Fitting an antibody to a DUF4878 domain from Paenibacillus

The chemical problem at this site was one of mixed character. Aromatic and aliphatic side chains, which favor being covered, lay among polar groups, which are costly to bury without a partner. Our target was a DUF4878 domain-containing protein from Paenibacillus, and our binder was an antibody Fv. Every structure was a model, and every effect on binding was computed from it rather than measured.

The target sequence was: MHIQNKDSRLDFETFKETLTNDPLIKYKINGSSKINKEAYYVSVHINKDGEEIDHKFYVKKIDGKWKIVF

The starting Fv was: VH: QVQLVQSGAEVKKPGASVKVSCKASGYTLYINIMNWVRQAPGQGLEWMGWIVDFFGNANYAQKVQGRVTMTADTSTSTAYMDLRSLRSDDTAVYYCARATSPRRGGSWNVMAVWGQGTTVTVSS VL: DIVMTQTPLSLSVTPGQPASISCKSSQSVVRPPDNVLLYWYLQKPGQPPQLLIYEASNRFSGVPDRFSGSGSGTDFTLKISRVEAEDVGIYYCMQTLETPYTFGQGTKVEIK

Predicted complex (target, then binder):
Amino acid sequence: MHIQNKDSRLDFETFKETLTNDPLIKYKINGSSKINKEAYYVSVHINKDGEEIDHKFYVKKIDGKWKIVF
Amino acid sequence: QVQLVQSGAEVKKPGASVKVSCKASGYTLYINIMNWVRQAPGQGLEWMGWIVDFFGNANYAQKVQGRVTMTADTSTSTAYMDLRSLRSDDTAVYYCARATSPRRGGSWNVMAVWGQGTTVTVSS
Amino acid sequence: DIVMTQTPLSLSVTPGQPASISCKSSQSVVRPPDNVLLYWYLQKPGQPPQLLIYEASNRFSGVPDRFSGSGSGTDFTLKISRVEAEDVGIYYCMQTLETPYTFGQGTKVEIK
Repeated sequence: MHIQNKDSRLDFETFKETLTNDPLIKYKINGSSKINKEAYYVSVHINKDGEEIDHKFYVKKIDGKWKIVF
Repeated sequence: QVQLVQSGAEVKKPGASVKVSCKASGYTLYINIMNWVRQAPGQGLEWMGWIVDFFGNANYAQKVQGRVTMTADTSTSTAYMDLRSLRSDDTAVYYCARATSPRRGGSWNVMAVWGQGTTVTVSS
Repeated sequence: DIVMTQTPLSLSVTPGQPASISCKSSQSVVRPPDNVLLYWYLQKPGQPPQLLIYEASNRFSGVPDRFSGSGSGTDFTLKISRVEAEDVGIYYCMQTLETPYTFGQGTKVEIK
């Protein structure tokens, strides 16, 4: 399954909803580091079907919404 | 380790379209960005865009905006780059490239693994 | 767009001698607070590019220690302490601070 999103940045709520709804995925937000009032690094632990990875995402507030910037 | 294998060479006429595939083998990293980079004969590297394979978000270089669509099929671990309305200056080797793992605290979009390249020739 | 400018565009090096390649960006490539999004690639003849250095100074897995990267802000350098025949090819710097991601023009390194 894939979600087509024409915005090059990913809405952080959509990111969380997608992971929550996938039966093969468990995830945990391990913490965050504030850069300024509109930017954070967010640490996410993801377990997909036994494979575990850690990601640190750059998350910014853009047009009133929090977005992952790749 | 991850390997990227691309579809074979293509010869096209101006105005046609080309769709290049890039199949990833090996283990699956969750949430991968696939970049596409091209290189015209005797020229340097030109970034064309990327797609986040699970989520479908994409970013395209302005030069090809409107003519390119990048897609990913997670069930087959295959990414595609579809370039339409081909011109002679689209003649190039097209590469797919992606990270092996995200980097902590920075852009995790590191082009560490590259496909072998797909030569696309556009001639009248 | 961030413009990446490499100098020189061509080097002819005696085997075993050092080589140095400069890369200058038109604006800072640092993501706050201090994450430098600058990368070096080698494209050997007939091959796809391969990653040498990530985030300005870190050698990628399997890259010999004769390769080193340094620099900050807008000025970056790749050094090869002793050039070997296998190091022949075109070297590119590249930034990922903002799209479009951009490469330098390339520096061709040859053995003389």

Numbering ran sequentially along each chain, with H: and L: marking the binder's heavy and light chains and no prefix for the target. Each mutant was built on, and compared with, the best design so far, which I will call the template.

We began with L:N35Y in CDR-L1, and the predicted direction of binding was level. L:Asn35 had only grazed Tyr41, whereas the tyrosine rested against it. That added ring contact apparently bought little, and we kept the starting template.

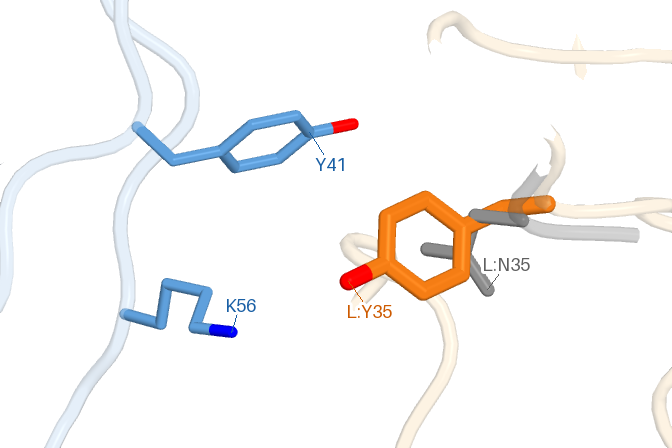
L:N35Y near Tyr41 and Lys56, with the old side chain gray, the new one orange and target residues blue. These views use one predicted model apiece and draw its polar contacts as dashes; a bond that most other predictions lack is treated as absent in the text.

H:F54L/L:N35I was expected to leave affinity intact. In CDR-H2, H:Phe54 had leaned on helical Thr18, while the smaller leucine just brushed Thr18, Leu19 and Ile25. L:Ile35 settled against Tyr41. A loss and a gain may have cancelled, or neither mattered much.

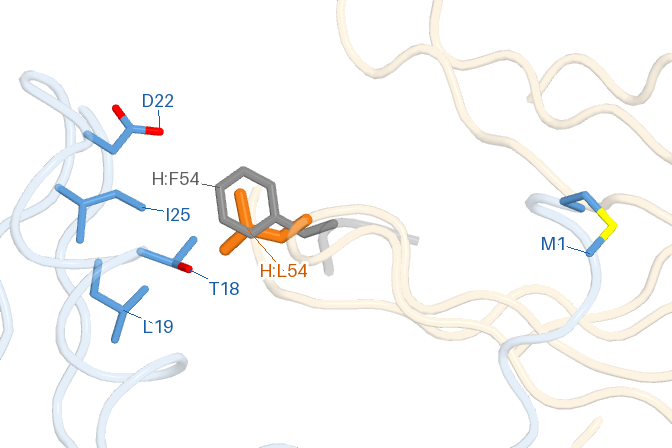
H:F54L with Thr18, Leu19 and Ile25.

With H:G56S/H:N59D, both in CDR-H2, predicted recognition continued unaltered. The serine gave up glycine's faint contact with Ile3, Gln4 and Asn5. The aspartate stayed against Ser8 but lost the asparagine's hydrogen bond to it, so that bond seemed dispensable.

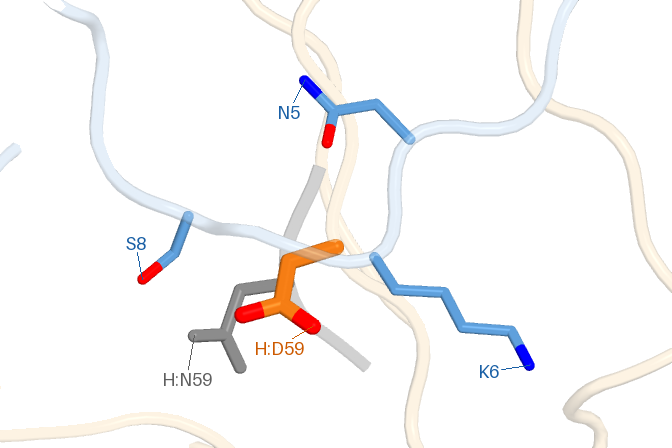
H:N59D with Asn5, Lys6 and Ser8.

The binder bearing H:W108L/L:Y101D outperformed the template in the prediction. In CDR-H3, leucine reached the same His55, Phe57 and Phe70 as tryptophan had, and a backbone hydrogen bond appeared from H:Gly106 to His55. In CDR-L3, the aspartate lost the tyrosine's glancing contact with Phe70. Perhaps less bulk let the heavy-chain loop settle closer, but neither mutation was tested alone. Both entered the template.

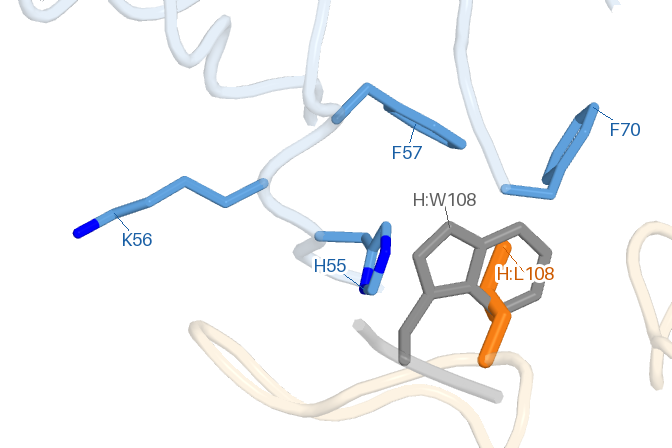
H:W108L with His55, Phe57 and Phe70.

H:V52F presumably made the binder inferior to the template. This CDR-H2 valine had sat against Phe70. Phenylalanine kept that contact and reached Leu10, and H:Ile31 gained Ile46, but H:Asn57 lost Leu10. The larger ring may have crowded its neighbor out, and valine stayed.

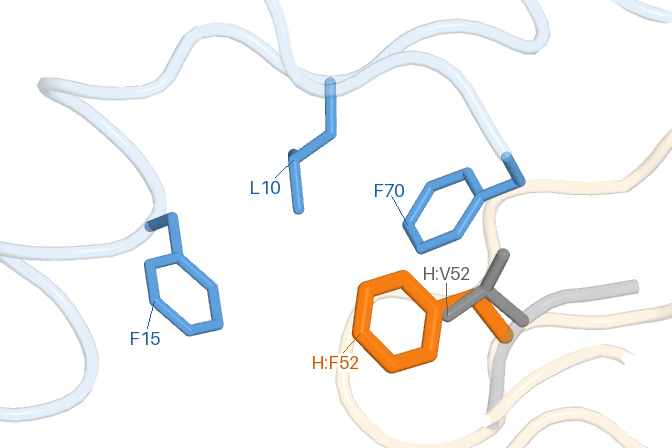
H:V52F with Leu10, Phe15 and Phe70.

The H:Y30F/H:N57A mutant's predicted affinity was maintained. In CDR-H1, the ring at H:30 exchanged Ile25 for Ile46 while keeping Lys48 and Ile53. Alanine lost H:Asn57's contact with Leu10 and its hydrogen bonds to the Asp7 and Arg9 backbone. However, the pose shifted, H:Ile31 met Ile53, and H:Asn59 bonded to the Asp7 backbone, possibly compensating. The template stood.

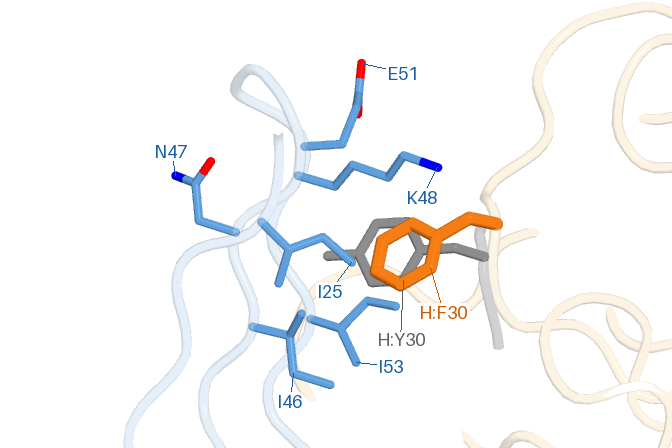
H:Y30F with Ile25, Ile46, Lys48 and Ile53.

For H:N59I/L:R31K, predicted binding went sharply downward. The isoleucine kept Ser8 and added Asn5. In CDR-L1, lysine still lay against Tyr41 and Tyr58 but lacked the arginine's hydrogen bond to the Phe70 backbone. H:Leu108 also lost Phe57, and L:Pro33 lost Ile35. Lysine's shorter reach or a greasy group beside a polar loop could have been responsible, and the pair did not separate them.

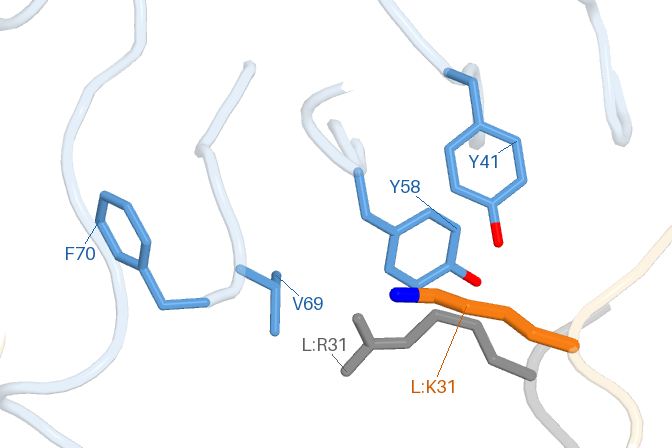
L:R31K with Tyr41, Tyr58 and Phe70.

H:Y30K/H:D53E was expected to lower affinity. Lysine abandoned the tyrosine's contacts with Ile25, Lys48 and Ile53 and merely skimmed Glu51, although H:Leu29 gained Glu51 and H:Ile31 gained Ile46. Neither acid at H:53 held the target steadily. A positive charge plausibly suited a greasy patch beside Lys48 poorly, though the glutamate could have acted indirectly.

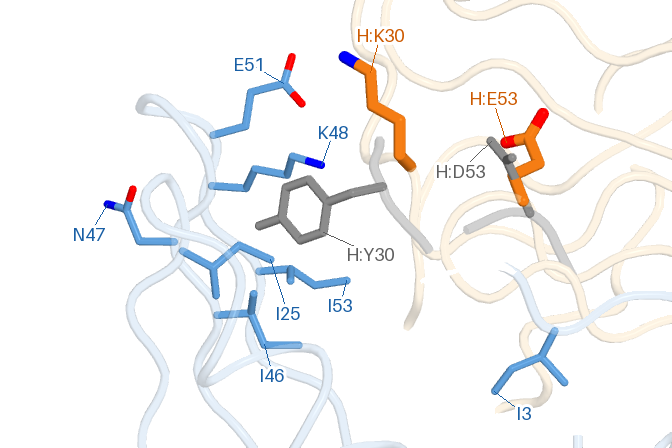
H:Y30K/H:D53E with Ile25, Lys48, Glu51 and Ile53.

With H:L108V, predicted recognition deteriorated. Valine held none of leucine's partners, His55, Phe57 and Phe70. H:Ile31 picked up Phe57, but H:Asn57 lost Leu10, and the hydrogen bonds from H:Gly106 to His55 and L:Arg31 to Phe70 disappeared. Since tryptophan and leucine had both reached this aromatic cluster, valine was probably too short. We kept leucine.

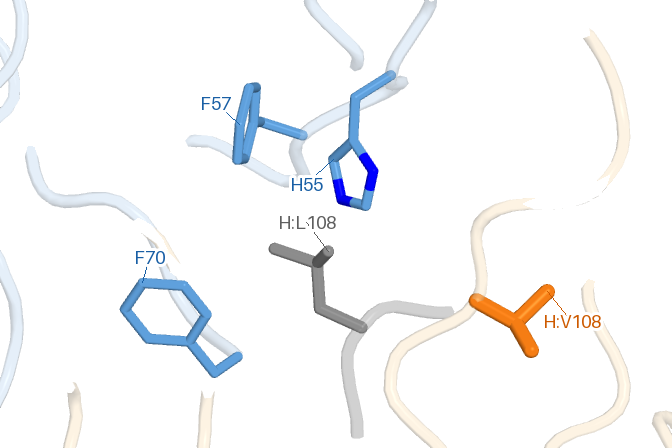
H:L108V with His55, Phe57 and Phe70.

The binder bearing H:Y30I performed like the template in the model. Isoleucine gave up Ile25 and Ile53, kept Lys48 and found Ile46. An aliphatic group evidently could stand in for the ring.

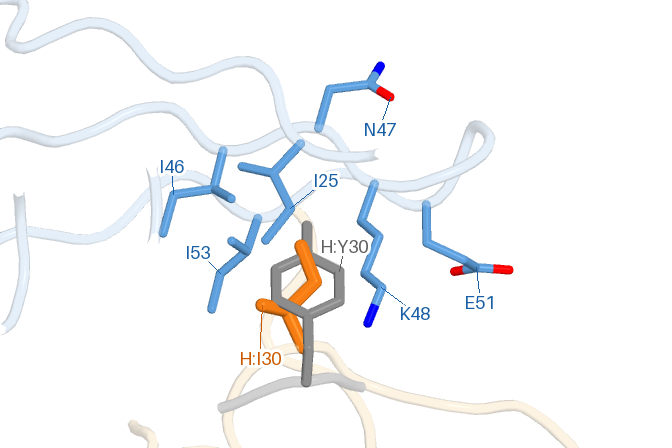
H:Y30I with Ile25, Ile46, Lys48 and Ile53.

H:Y30V presumably left the binder on par with the template. Valine also lay against Ile46 and Lys48, while H:Ile31 gained Phe57. This patch seemed to care more about hydrophobic character than size. Tyrosine remained.

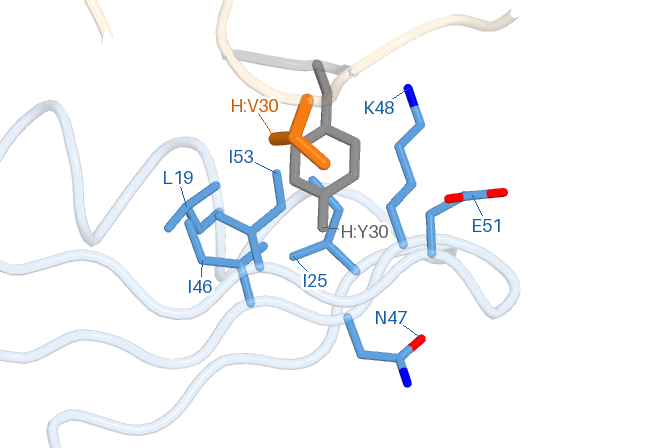
H:Y30V with Ile25, Ile46, Lys48 and Ile53.

The H:N109Y mutant's predicted affinity increased. This CDR-H3 asparagine had made no steady contact, whereas tyrosine rested on His55 and Phe70 and hydrogen-bonded to His55. A ring with a hydroxyl could plausibly serve both the flat surfaces and the polar imidazole. Around it, H:Leu108 released His55 and Phe57, and H:Pro102 released Ile53. H:Ile31 took up Phe57, H:Arg104 formed a salt bridge with Glu52, and H:Gly106 paired backbone to backbone with Lys56. This became the template.

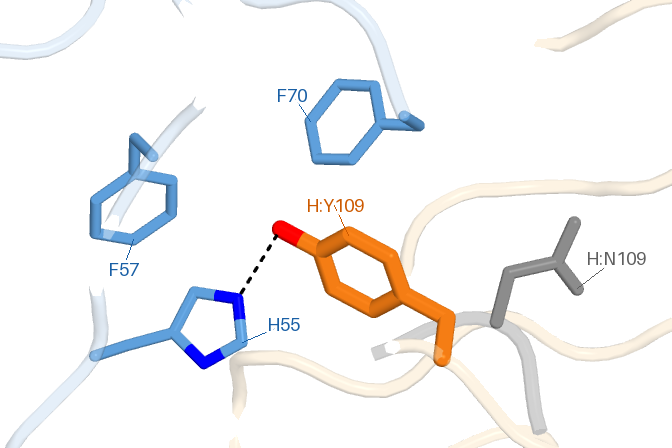
H:N109Y with His55, Phe57 and Phe70.

For H:G106S, the predicted direction was upward. Serine kept glycine's backbone hydrogen bonds to His55 and Lys56 and added no contact of its own. The Glu52 salt bridge disappeared, while over in CDR-H2, H:Phe55 and H:Gly56 gained backbone bonds to Lys6, and H:Ala58 met Asn5. Serine may have restrained a flexible loop, but the local contacts did not explain the gain. We carried it forward.

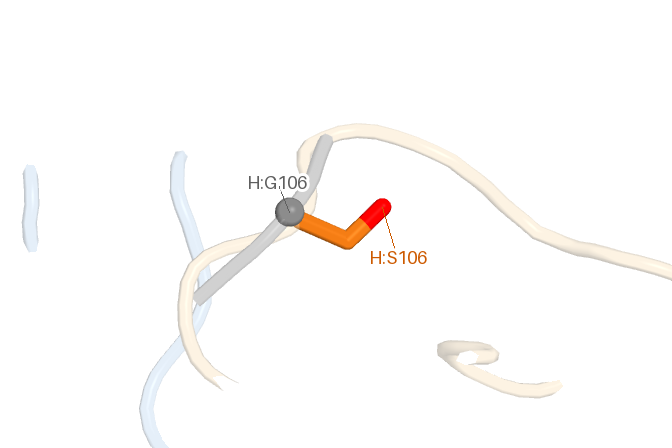
H:G106S, with no target residue close enough to be drawn.

H:S107P, next along CDR-H3, was expected to lower affinity. Proline touched Tyr41 and Lys56 just as serine had, but the Lys6 bonds from H:Phe55 and H:Gly56 vanished, as did H:Asn57's contact with Asp7. Proline removes an amide hydrogen and restricts the backbone, which might have strained the loop, although the contacts left the cause open.

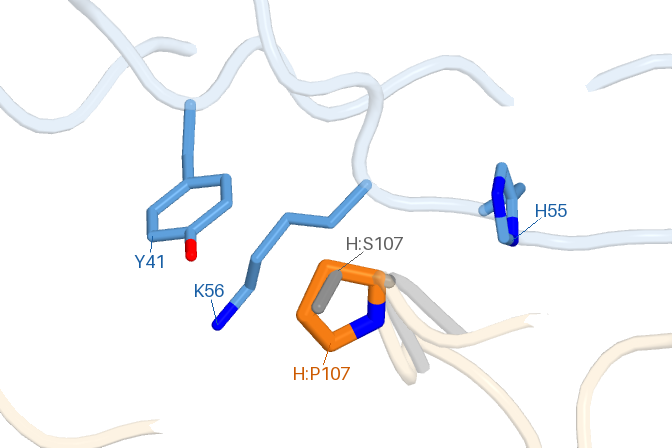
H:S107P with Tyr41, His55 and Lys56.

With H:Y109I, predicted recognition deteriorated severely. Isoleucine lost the hydrogen bond to His55 and all steady contact with His55 and Phe70. Backbone bonds also broke between H:Phe55 and Lys6, and from framework residues H:Ala72 and H:Thr74 to Ile3 and Met1. With both polar asparagine and greasy isoleucine failing to engage, tyrosine's reach, ring and hydroxyl seemed to be what counted.

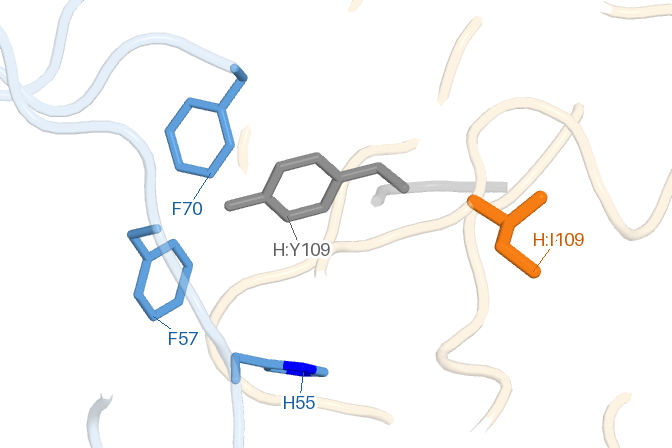
H:Y109I with His55, Phe57 and Phe70.

The binder bearing L:N35D was predicted to perform like the template. By now L:Asn35 hydrogen-bonded to Tyr41, and aspartate did likewise, though L:Pro32 lost its backbone bond to that residue. Either side chain could presumably accept a bond from the phenol. Asparagine stayed.

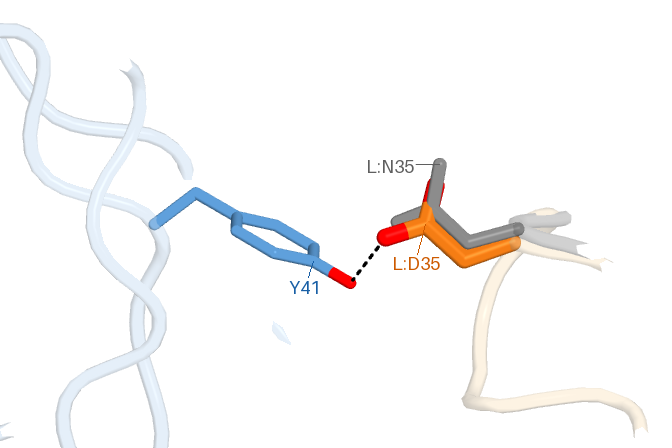
L:N35D with Tyr41.

H:F54N presumably left the binder on par with the template. Asparagine let go of Thr18 and only brushed Ile3, so the ring appeared dispensable. The same Lys6 and Asp7 contacts vanished as with H:S107P, this time without a predicted penalty, which warned us against blaming that earlier decline on them alone.

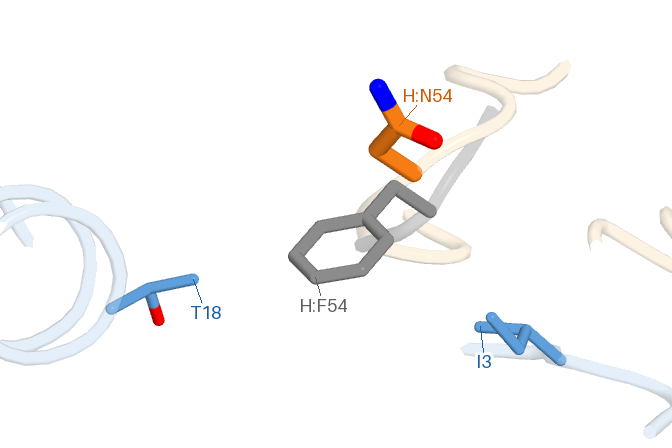
H:F54N with Ile3 and Thr18.

The best design overall therefore carried H:G106S/H:W108L/H:N109Y/L:Y101D. It was predicted to bind far better than the starting antibody, and its interface was modelled with confidence.

Its sequence was: VH: QVQLVQSGAEVKKPGASVKVSCKASGYTLYINIMNWVRQAPGQGLEWMGWIVDFFGNANYAQKVQGRVTMTADTSTSTAYMDLRSLRSDDTAVYYCARATSPRRGSSLYVMAVWGQGTTVTVSS VL: DIVMTQTPLSLSVTPGQPASISCKSSQSVVRPPDNVLLYWYLQKPGQPPQLLIYEASNRFSGVPDRFSGSGSGTDFTLKISRVEAEDVGIYYCMQTLETPDTFGQGTKVEIK

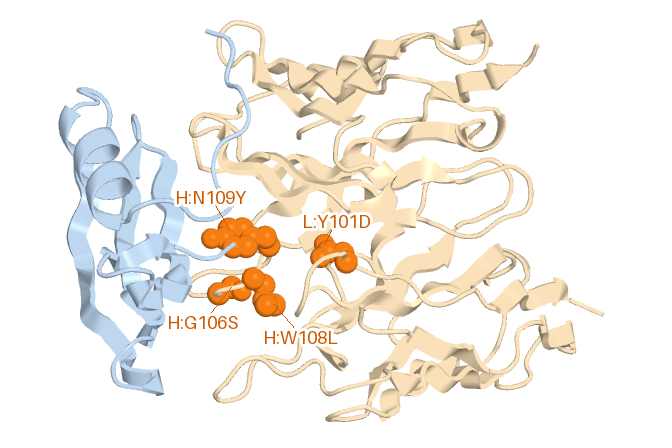
The final complex, with the target pale blue, the binder pale orange and side chains that differ from the start as orange spheres.

So what did this target want? Above all, the predictions favored covering His55, Phe57 and Phe70. Tyrosine at H:109 supplied a ring and a hydrogen bond, while H:Ile31 covered Phe57, and H:Ile33, H:Trp50 and the compact H:Val52 surrounded Phe70. Leucine was preferred to valine at H:108, although it ended without a steady contact of its own. Serines were favored at H:106 and H:107, in a stretch of CDR-H3 that paired its backbone with the strand from Asp54 to Lys56, while H:Arg104 formed a salt bridge with Asp54.

Around that core, CDR-H2 and the nearby framework held the target's N-terminal segment, H:Phe55 covered Leu10, Phe15 and Thr18, and CDR-L1 held Tyr41 and Tyr58. The predictions accepted large or small hydrophobic side chains at H:30, and varied chemistry at H:54 and L:35. They argued against phenylalanine at H:52, proline at H:107, valine at H:108 and especially isoleucine at H:109. They also disfavored H:Y30K/H:D53E and, strongly, H:N59I/L:R31K, though only as pairs.